Scientist: We start with a nanobody designed against YncA, an L-amino acid N-acyltransferase from Asanoa.

The target sequence is: MTALAVRLATAADAPLLAAMNRHLIEDQRHHSTATTADLEARMRRWIAGDQYAVALVERDGLSVAYAVWRDDEDGIYVRQFFLSRDHRREGLGRAGFAVLLDSWDDKPIKLDALVHNERGLAFWRALGFRDYSLILSLDRPGSDDGRQLDRRDRDLSGTEDGDGATGDARAMA

The starting binder is: QLQLVESGGGLVQAGGSMRLSCAASRNIAFNIIGWHRQAPGKQRELVAKIVNALTEYADSVKGRFTISRDNTKNTVYLQMNSLKVEDTAVYYCAANRPTRGKTYWGQGTQVTVSS

Predicted starting complex, target first:
């Protein structure tokens, strides 16, 4: 039985979280141009603000996973869930998520996952998640008069900041 | 839904000690936990707060009261030493999420300090 401890992140954790976030981006094969400094700044904003909760999962004082979620009145949205590459052993992803689940009120839980992330999808489906919706995209070559400036604010129903990172538990793969 | 139940209150002589417990129905590692108190005729005031390992105390109780938690039991404690008559109050446990939202309150436990 793996003994895991959990805690809220602090500003001192932001460099570690940024490094883990970069590994999550790499594992998901995201086409992100965010620098490590950009990721650290976002973690600091999330930790200091009240939009997202940021937590670390620890084993023997070492950080093995982190999670980022939004706790709304009518549901939980899991924005990120990542198990460190150095600690990918059987059950740590499931055990870490179980601790998070135990802390939340009973209400629906949603997350986004990339369609080509077979290991992450298998992990979430094994935990009982079912497919809910699809985001479809159409790439359009084109001139950018004033419309380029609006791209970052374009909302695809229910997505955040345009960063598709989700609670993909690549650690289970 | 998260429920909080306080226990450990009662009658104690001035100078004595008492430990209050707040048992939670769910994991509270991600909650900001506070002890508040309300003396007769006064407003409810924060006494002690804990977030992870970081603690804060009202000036009136610094050095005498200690907040701690046992995550394996989902329980938060308030150790009260060198009690004074003015510490007489109903003590409440409260839990907040790190995101905006509802505060969860216990039912309260009476602490009475006699001289």
């Amino acid at each position: 039985m793996t003994a895991l401890a959990v805690r809220l992140a602090t500003a001192a954790d932001a460099p570690l979280l940024a490094a883990m976030n970069r590994h999550l981006i790499e594992d998901q094969r995201h086409h992100s141009t965010a620098t490590t400094a950009d990721l650290e700044a976002r973690m600091r904003r999330w930790i200091a603000g009240d939009q997202y909760a940021v937590a670390l999962v620890e084993r023997d004082g070492l950080s093995v996973a982190y999670a980022v979620w939004r706790d709304d009145e009518d549901g939980i949205y899991v924005r990120q869930f990542f198990l460190s590459r150095d600690h990918r052993r059987e059950g740590l992803g499931r055990a870490g998520f179980a601790v998070l689940l135990d802390s939340w009120d009973d209400k629906p839980i949603k997350l986004d996952a990339l369609v080509h992330n077979e290991r992450g999808l298998a992990f979430w489906r094994a935990l009982g998640f079912r497919d809910y919706s699809l985001i479809l995209s159409l790439d359009r070559p084109g001139s950018d008069d004033g419309r380029q400036l609006d791209r970052r604010d374009r909302d695809l129903s229910g997505t955040e900041d345009g960063d598709g990172a989700t609670g993909d538990a690549r650690a289970m793969a | 839904q998260l429920q909080l139940v306080e226990s450990g209150g009662g009658l104690v002589q001035a100078g004595g000690s008492m430990r209050l417990s707040c048992a939670a129905s769910r994991n509270i590692a991600f909650n900001i936990i506070g002890w508040h108190r309300q003396a007769p005729g006064k407003q409810r005031e924060l006494v002690a707060k804990i977030v992870n390992a970081l603690t804060e105390y009202a000036d009136s109780v610094k050095g005498r009261f200690t907040i701690s938690r046992d995550n394996t039991k989902n329980t938060v404690y308030l150790q009260m030493n060198s009690l004074k008559v003015e510490d007489t109050a109903v003590y409440y446990c409260a839990a907040n999420r790190p995101t905006r939202g509802k505060t969860y309150w216990g039912q309260g436990t009476q602490v009475t300090v006699s001289s």

How does it sit?

Colleague: Every structure and binding effect here is a computational prediction, with nothing measured in a laboratory. Numbering runs sequentially along each chain, without an antibody scheme.

The binder's CDR1 places Phe30 in a largely hydrophobic patch formed by target Val6, Arg7, Leu8, Ala55, Trp69, Leu100 and Ser103. In CDR2, Asn52 hydrogen-bonds to the backbone of target Leu8. In CDR3, Pro98 rests against target Leu8 and Ala53, while Arg97 and Arg100 form salt bridges with target Asp71 and Asp50, respectively. Binder Leu2, Arg26, Asn27 and Tyr104 meet the target stretch from Asp102 to Asp105.

Scientist: How would you describe the impact of F30L on binding?

Colleague: Strongly positive, by prediction. Leucine keeps the ring's partners except target Leu100, while binder Arg100 loosens against target Asp50. The contacts don't explain so large a gain, though leucine's shape may fit the patch more comfortably. This becomes the template, the design that further changes build on.

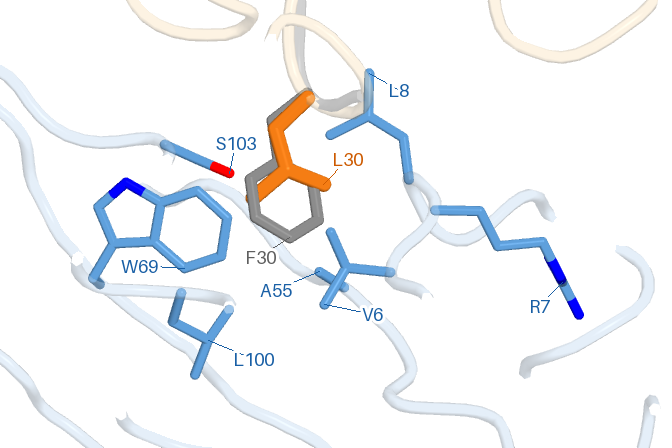
F30L, with the old side chain gray, the new one orange, and target residues including Val6, Leu8 and Trp69 blue. The close-ups each come from a single predicted structure, whose polar contacts are dashed; the text goes by what most predictions agree on, which may be fewer bonds.

Scientist: Rate P98L: helps, hurts, or neutral?

Colleague: It's predicted to hurt, so proline stays. Leucine touches the same target Leu8 and Ala53, but binder Thr99 trades contact with target Asp50 for a hydrogen bond to the Asp71 backbone. Proline's rigid ring may hold CDR3 in a useful shape.

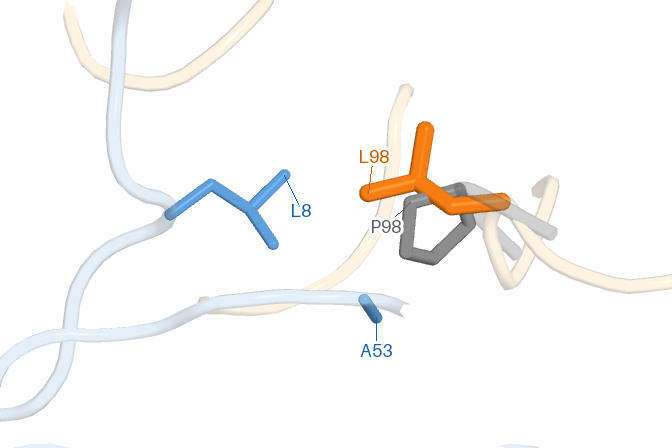
P98L beside target Leu8 and Ala53.

Scientist: Weaker or stronger: the binder with V51P?

Colleague: Neither, as modelled, and the template stands. This CDR2 valine only grazes target Leu8, and proline makes no lasting contact, so there seems little to lose. Binder Arg26 and Arg97 adjust their polar contacts without evident benefit.

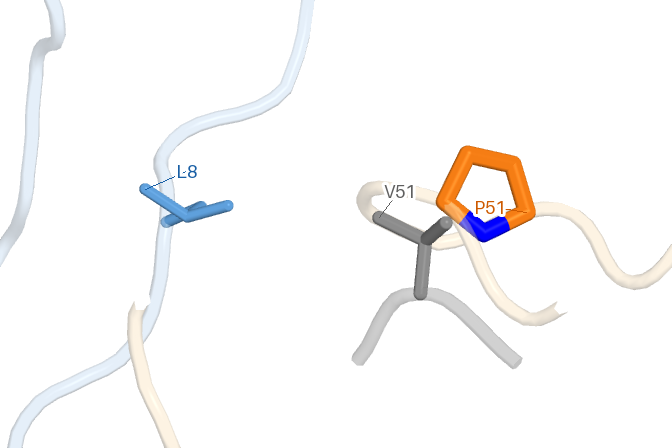
V51P near target Leu8.

Scientist: Would the N52Q variant be a stronger or a weaker candidate?

Colleague: Weaker, the prediction suggests. Asparagine lies against target Leu8 and bonds to its backbone, whereas glutamine loses both interactions and meets target Arg7. Binder Arg100 gains contact with target Asp50 without making up the difference. One extra methylene probably carries the amide past its partner, and Asn52 is kept.

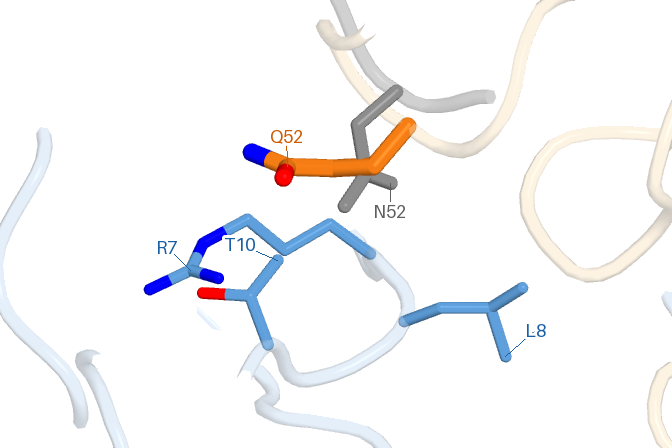
N52Q with target Arg7, Leu8 and Thr10.

Scientist: What impact does N27H/R100G have on binding?

Colleague: A negligible one is expected, so neither change is adopted. In CDR1, His27 keeps target Asp102 and adds a backbone hydrogen bond there, but loses Ser103. Binder Gly100, like the arginine, only brushes target Asp50 and Asp71. The changes could each be neutral or could cancel out.

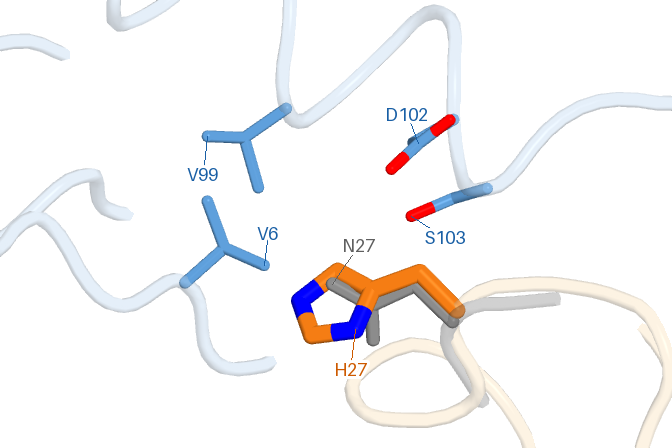
N27H with target Val6, Val99, Asp102 and Ser103.

Scientist: Does E56D/R100S help, hurt, or do neither?

Colleague: It helps in the prediction and becomes the template. Neither acid at CDR2 position 56 holds a target contact, but Ser100 settles against target Asp71, which arginine only skims. Binder Thr99 and Asn27 gain hydrogen bonds to target Asp71 and Asp102, respectively, and binder Arg97 exchanges its Asp71 salt bridge for contact with target Trp104. Serine may let the loop reseat, though this pair alone can't assign the credit.

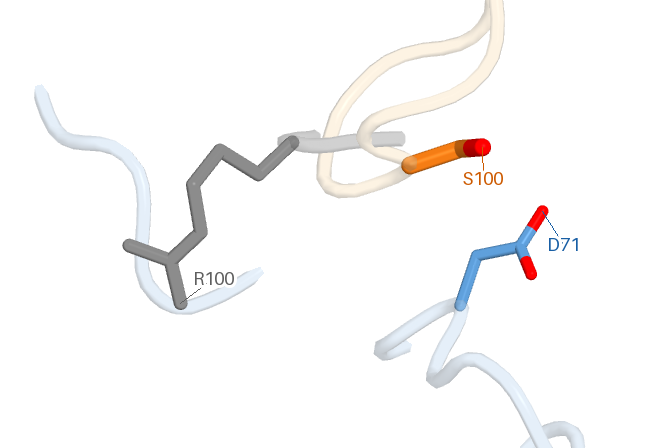
R100S beside target Asp71, with the old binder laid onto the new pose.

Scientist: Is the binder weaker or stronger with S100Y?

Colleague: Much weaker, as computed, so serine stays. Tyrosine gives up the close contact with target Asp71 and hardly reaches Asp50. Binder Asn27 loses its bond to target Asp102, and binder Arg97 leaves target Trp104 for Asp71. The bulky ring seems to undo the seating that serine allows.

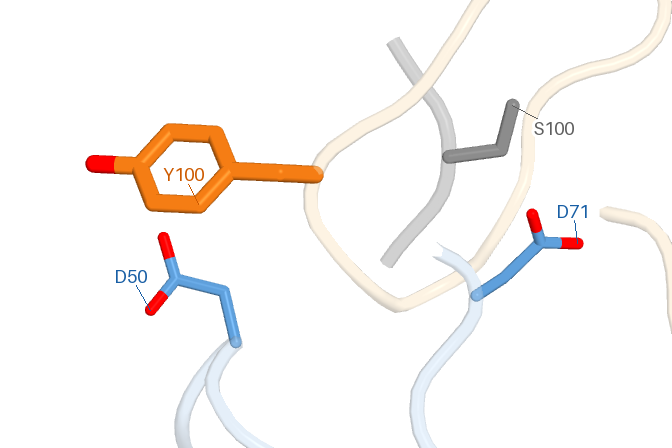
S100Y near target Asp50 and Asp71.

Scientist: Would S100R make a stronger or a weaker candidate?

Colleague: Weaker is the prediction, and the template is unchanged. Arginine gives up serine's contact with target Asp71 for a salt bridge and backbone hydrogen bond with Asp50. However, binder Asn27 loses its bond to target Asp102, and binder Arg97 loses target Ser103 and Trp104. An attractive charge pair can apparently cost more elsewhere than it returns.

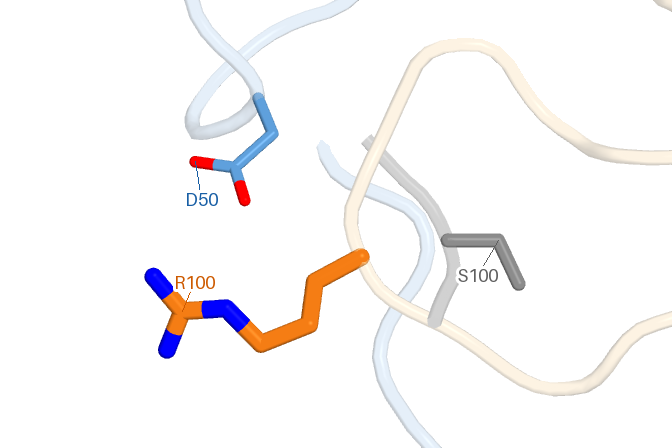
S100R beside target Asp50, with the old binder laid onto the new pose.

Scientist: How would you describe the effect of N52Y/R97H?

Colleague: Strongly negative, by prediction, and neither change is kept. In the template, Asn52 bonds to target Leu8, while Arg97 bonds to the backbone of target Ser103, lies against Trp104 and pairs with Asp105. The variant has no reliably modelled placement, so its contacts are unknown. Tyrosine may be too large for asparagine's spot, and histidine is shorter than arginine and mostly uncharged. Either change, or both, could be responsible.

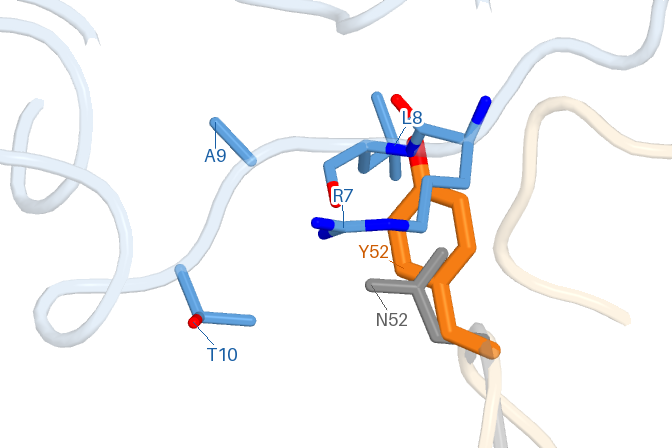
N52Y near target Arg7, Leu8, Ala9 and Thr10, with the variant laid onto the earlier design's pose.

Scientist: Rate D56E: helpful, harmful, or neutral?

Colleague: Neutral, as modelled, so binder Asp56 remains. Neither side chain engages the target steadily. Restoring glutamate makes no clear difference, whereas restoring arginine at position 100 does, so the earlier gain from E56D/R100S appears to belong to serine.

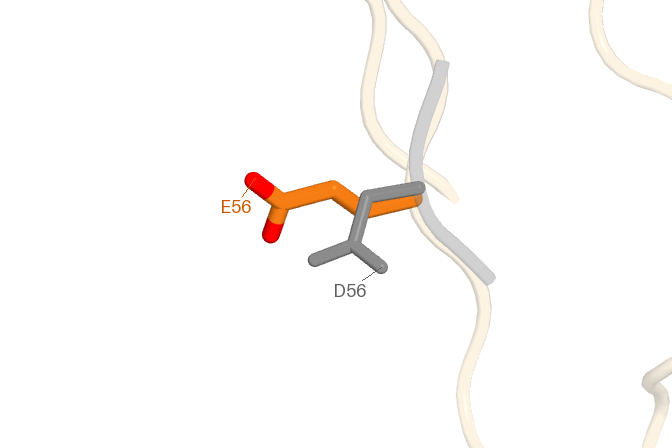
D56E, with no target residue close enough to be drawn.

Scientist: Weaker or stronger with L30H/Y104R?

Colleague: Far weaker in the prediction, so the template stands. Binder Leu30 normally fills the hydrophobic patch, and binder Tyr104 rests on target Asp105 and hydrogen-bonds to it. The variant's position is too uncertain to read contacts from. A polar histidine probably suits that greasy patch poorly, but its effect can't be separated from the loss of tyrosine.

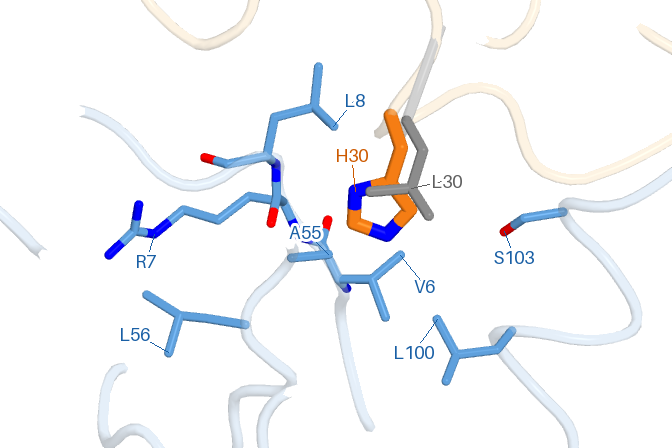
L30H among target residues including Val6, Leu8 and Ala55, with the variant laid onto the earlier design's pose.

Scientist: Would L30I/S100H be a stronger or a weaker candidate?

Colleague: A much weaker one is expected, and it isn't carried forward. Isoleucine keeps most of leucine's partners but loses target Ala55, while histidine touches target Asp71 as serine does. That small difference in contacts hardly explains the size of the drop. Isoleucine's branch near the backbone may fit badly, or histidine's ring may be awkward in CDR3.

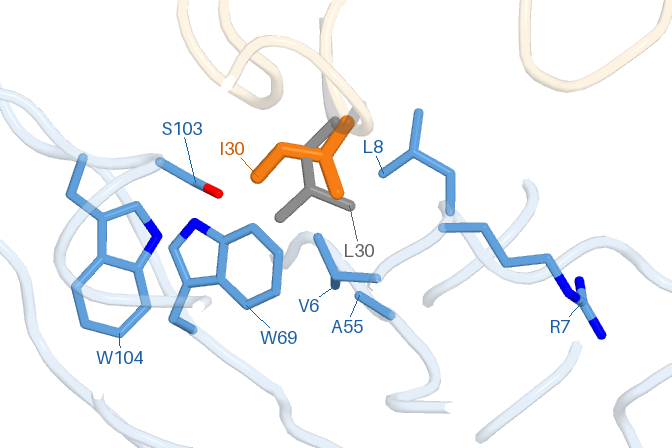
L30I among target residues including Val6, Leu8, Ala55 and Trp69.

Scientist: What is the impact of R97W on binding?

Colleague: Negligible, as computed, so arginine stays. Tryptophan keeps contact with target Trp104 but loses the Ser103 hydrogen bond and Asp105 salt bridge. In return, it lies against target Trp69 and Asp71 and hydrogen-bonds to the latter. Binder Arg26 also rearranges, and binder Asn27 loses its bond to target Asp102. The gains and losses seem to balance, suggesting that position 97 doesn't require a positive charge.

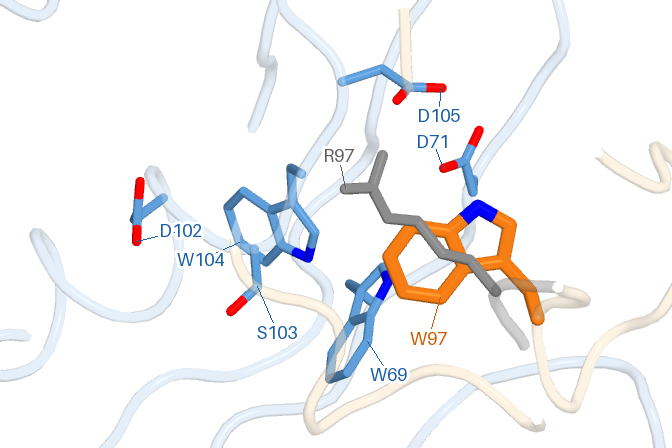
R97W with target residues including Trp69, Asp71, Trp104 and Asp105.

Scientist: Does P98V/S100M help, hurt, or leave things level?

Colleague: It hurts, according to the prediction, and the template is unchanged. Valine keeps proline's contacts with target Leu8 and Ala53, while methionine only skims target Asp71 and Asp72. Binder Arg97 loses target Ser103 and Trp104, and binder Asn27 loses its Asp102 bond, despite some new contacts nearby. The result resembles earlier changes at both positions, so either could contribute.

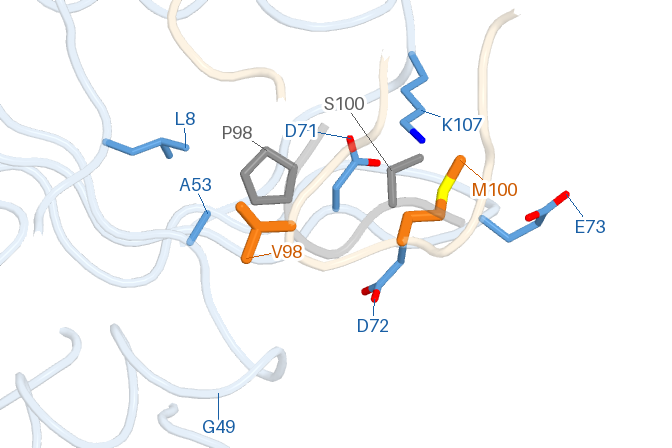
P98V/S100M with target residues including Leu8, Ala53, Asp71 and Asp72.

Scientist: Is the binder with R26N/P98F weaker or stronger?

Colleague: Much weaker, as modelled, so neither change is adopted. In CDR1, Arg26 bonds to the backbone of target Trp104 and forms a salt bridge with Asp106. The shorter, neutral asparagine merely grazes target Asp102. In CDR3, phenylalanine keeps target Ala53 but leaves Leu8 for Asp50 and Tyr52. Lost polar anchoring and a reshaped loop are both plausible causes.

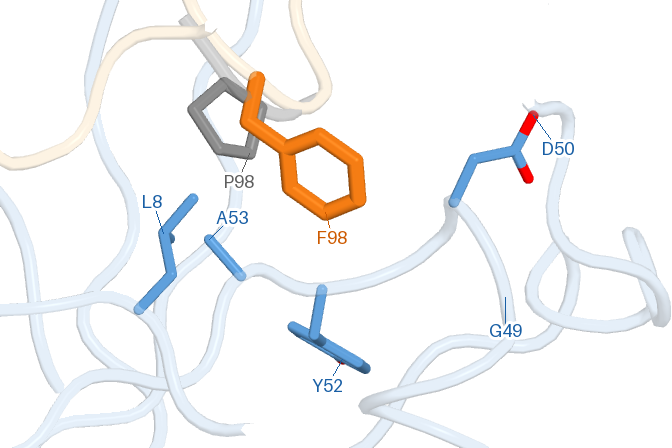
P98F with target Leu8, Gly49, Asp50, Tyr52 and Ala53.

Scientist: Would N52V/P98W make a stronger or a weaker candidate?

Colleague: Far weaker, the prediction suggests, and the template stays. Both original residues touch target Leu8, and without them the binder finds no dependable placement. Valine's side chain can't make asparagine's hydrogen bond, and tryptophan replaces proline's backbone restraint with bulk. Either loss might unsettle the interface.

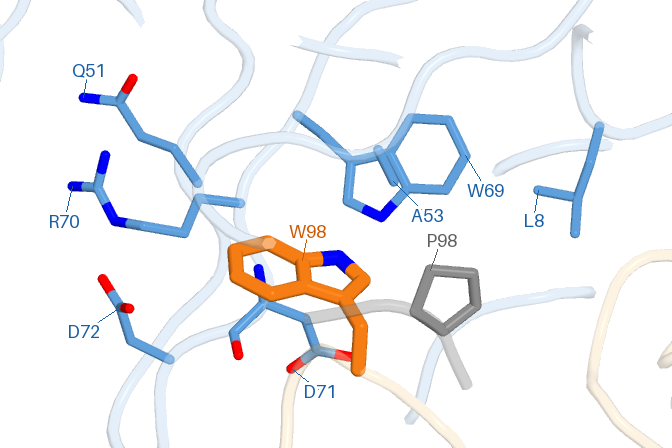
P98W near target residues including Leu8, Ala53 and Trp69, with the variant laid onto the earlier design's pose.

Scientist: How would you describe the impact of I32P/S100R?

Colleague: Positive, by prediction, and it becomes the template. In CDR1, Ile32 has no lasting target contact, whereas proline rests on target Leu8. Binder Arg100 leaves serine's place at target Asp71 to lie against Asp50 and Gln51, making a salt bridge and a backbone hydrogen bond with Asp50. Binder Leu2 gains a bond to target Asp105, while binder Arg26 moves its hydrogen bond from target Trp104 to Ser103 and loses the Asp106 salt bridge.

S100R alone is unfavorable on the same template, so proline makes the difference when arginine is present. It may shape CDR1 so that both loops engage together. No variant shows what I32P does alongside serine.

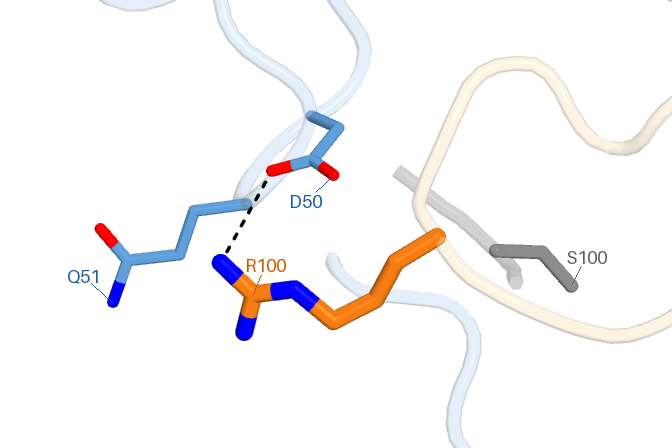
S100R beside target Asp50 and Gln51, with the old binder laid onto the new pose.

Scientist: Which design comes out best overall?

Colleague: That last template, which is predicted to bind far better than the start and has a confidently modelled interface. It carries F30L/I32P/E56D, with position 100 back at its original arginine.

Its sequence is: QLQLVESGGGLVQAGGSMRLSCAASRNIALNPIGWHRQAPGKQRELVAKIVNALTDYADSVKGRFTISRDNTKNTVYLQMNSLKVEDTAVYYCAANRPTRGKTYWGQGTQVTVSS

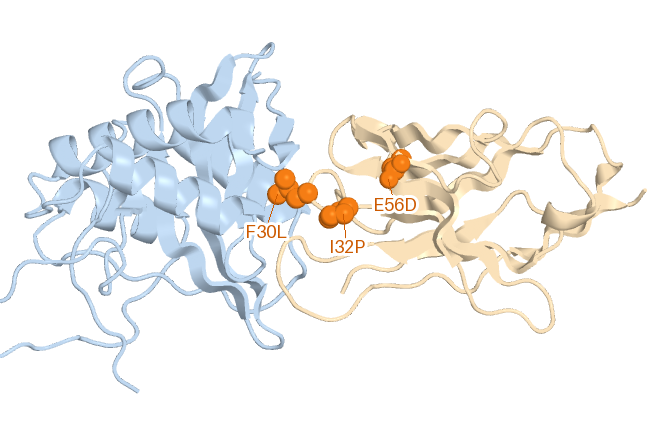
The whole final complex, with the target pale blue, the binder pale orange, and the side chains that differ from the start as orange spheres.

Scientist: What does this target want from a binder?

Colleague: The predictions favor compact side chains gathered around target Leu8. Binder position 30 does best with leucine, which reaches target Val6, Ala55 and Trp69 and far outperforms phenylalanine. Prolines at binder positions 32 and 98 add nonpolar contact and probably steady their loops, and asparagine at 52 has the reach to bond with the Leu8 backbone.

Around that core, they favor polar partners for the target's acidic rim: binder Arg26 and Tyr104 at target Asp105, binder Asn27 at target Asp102, and binder Arg97 near target Asp71, though tryptophan does about as well at 97 in the serine template. Binder position 100 depends on context. Serine is preferred alongside Ile32, while the best design pairs arginine with Pro32. Positions 51 and 56 seem to matter little for the changes tried.

The predictions argue against replacing binder Pro98, lengthening Asn52 or putting tyrosine at 100. Histidine or isoleucine at 30 and the loss of Arg26 or Tyr104 also look risky, though those appear only in paired changes. Overall, fit and loop shape seem to count for more than added bulk or a single extra salt bridge.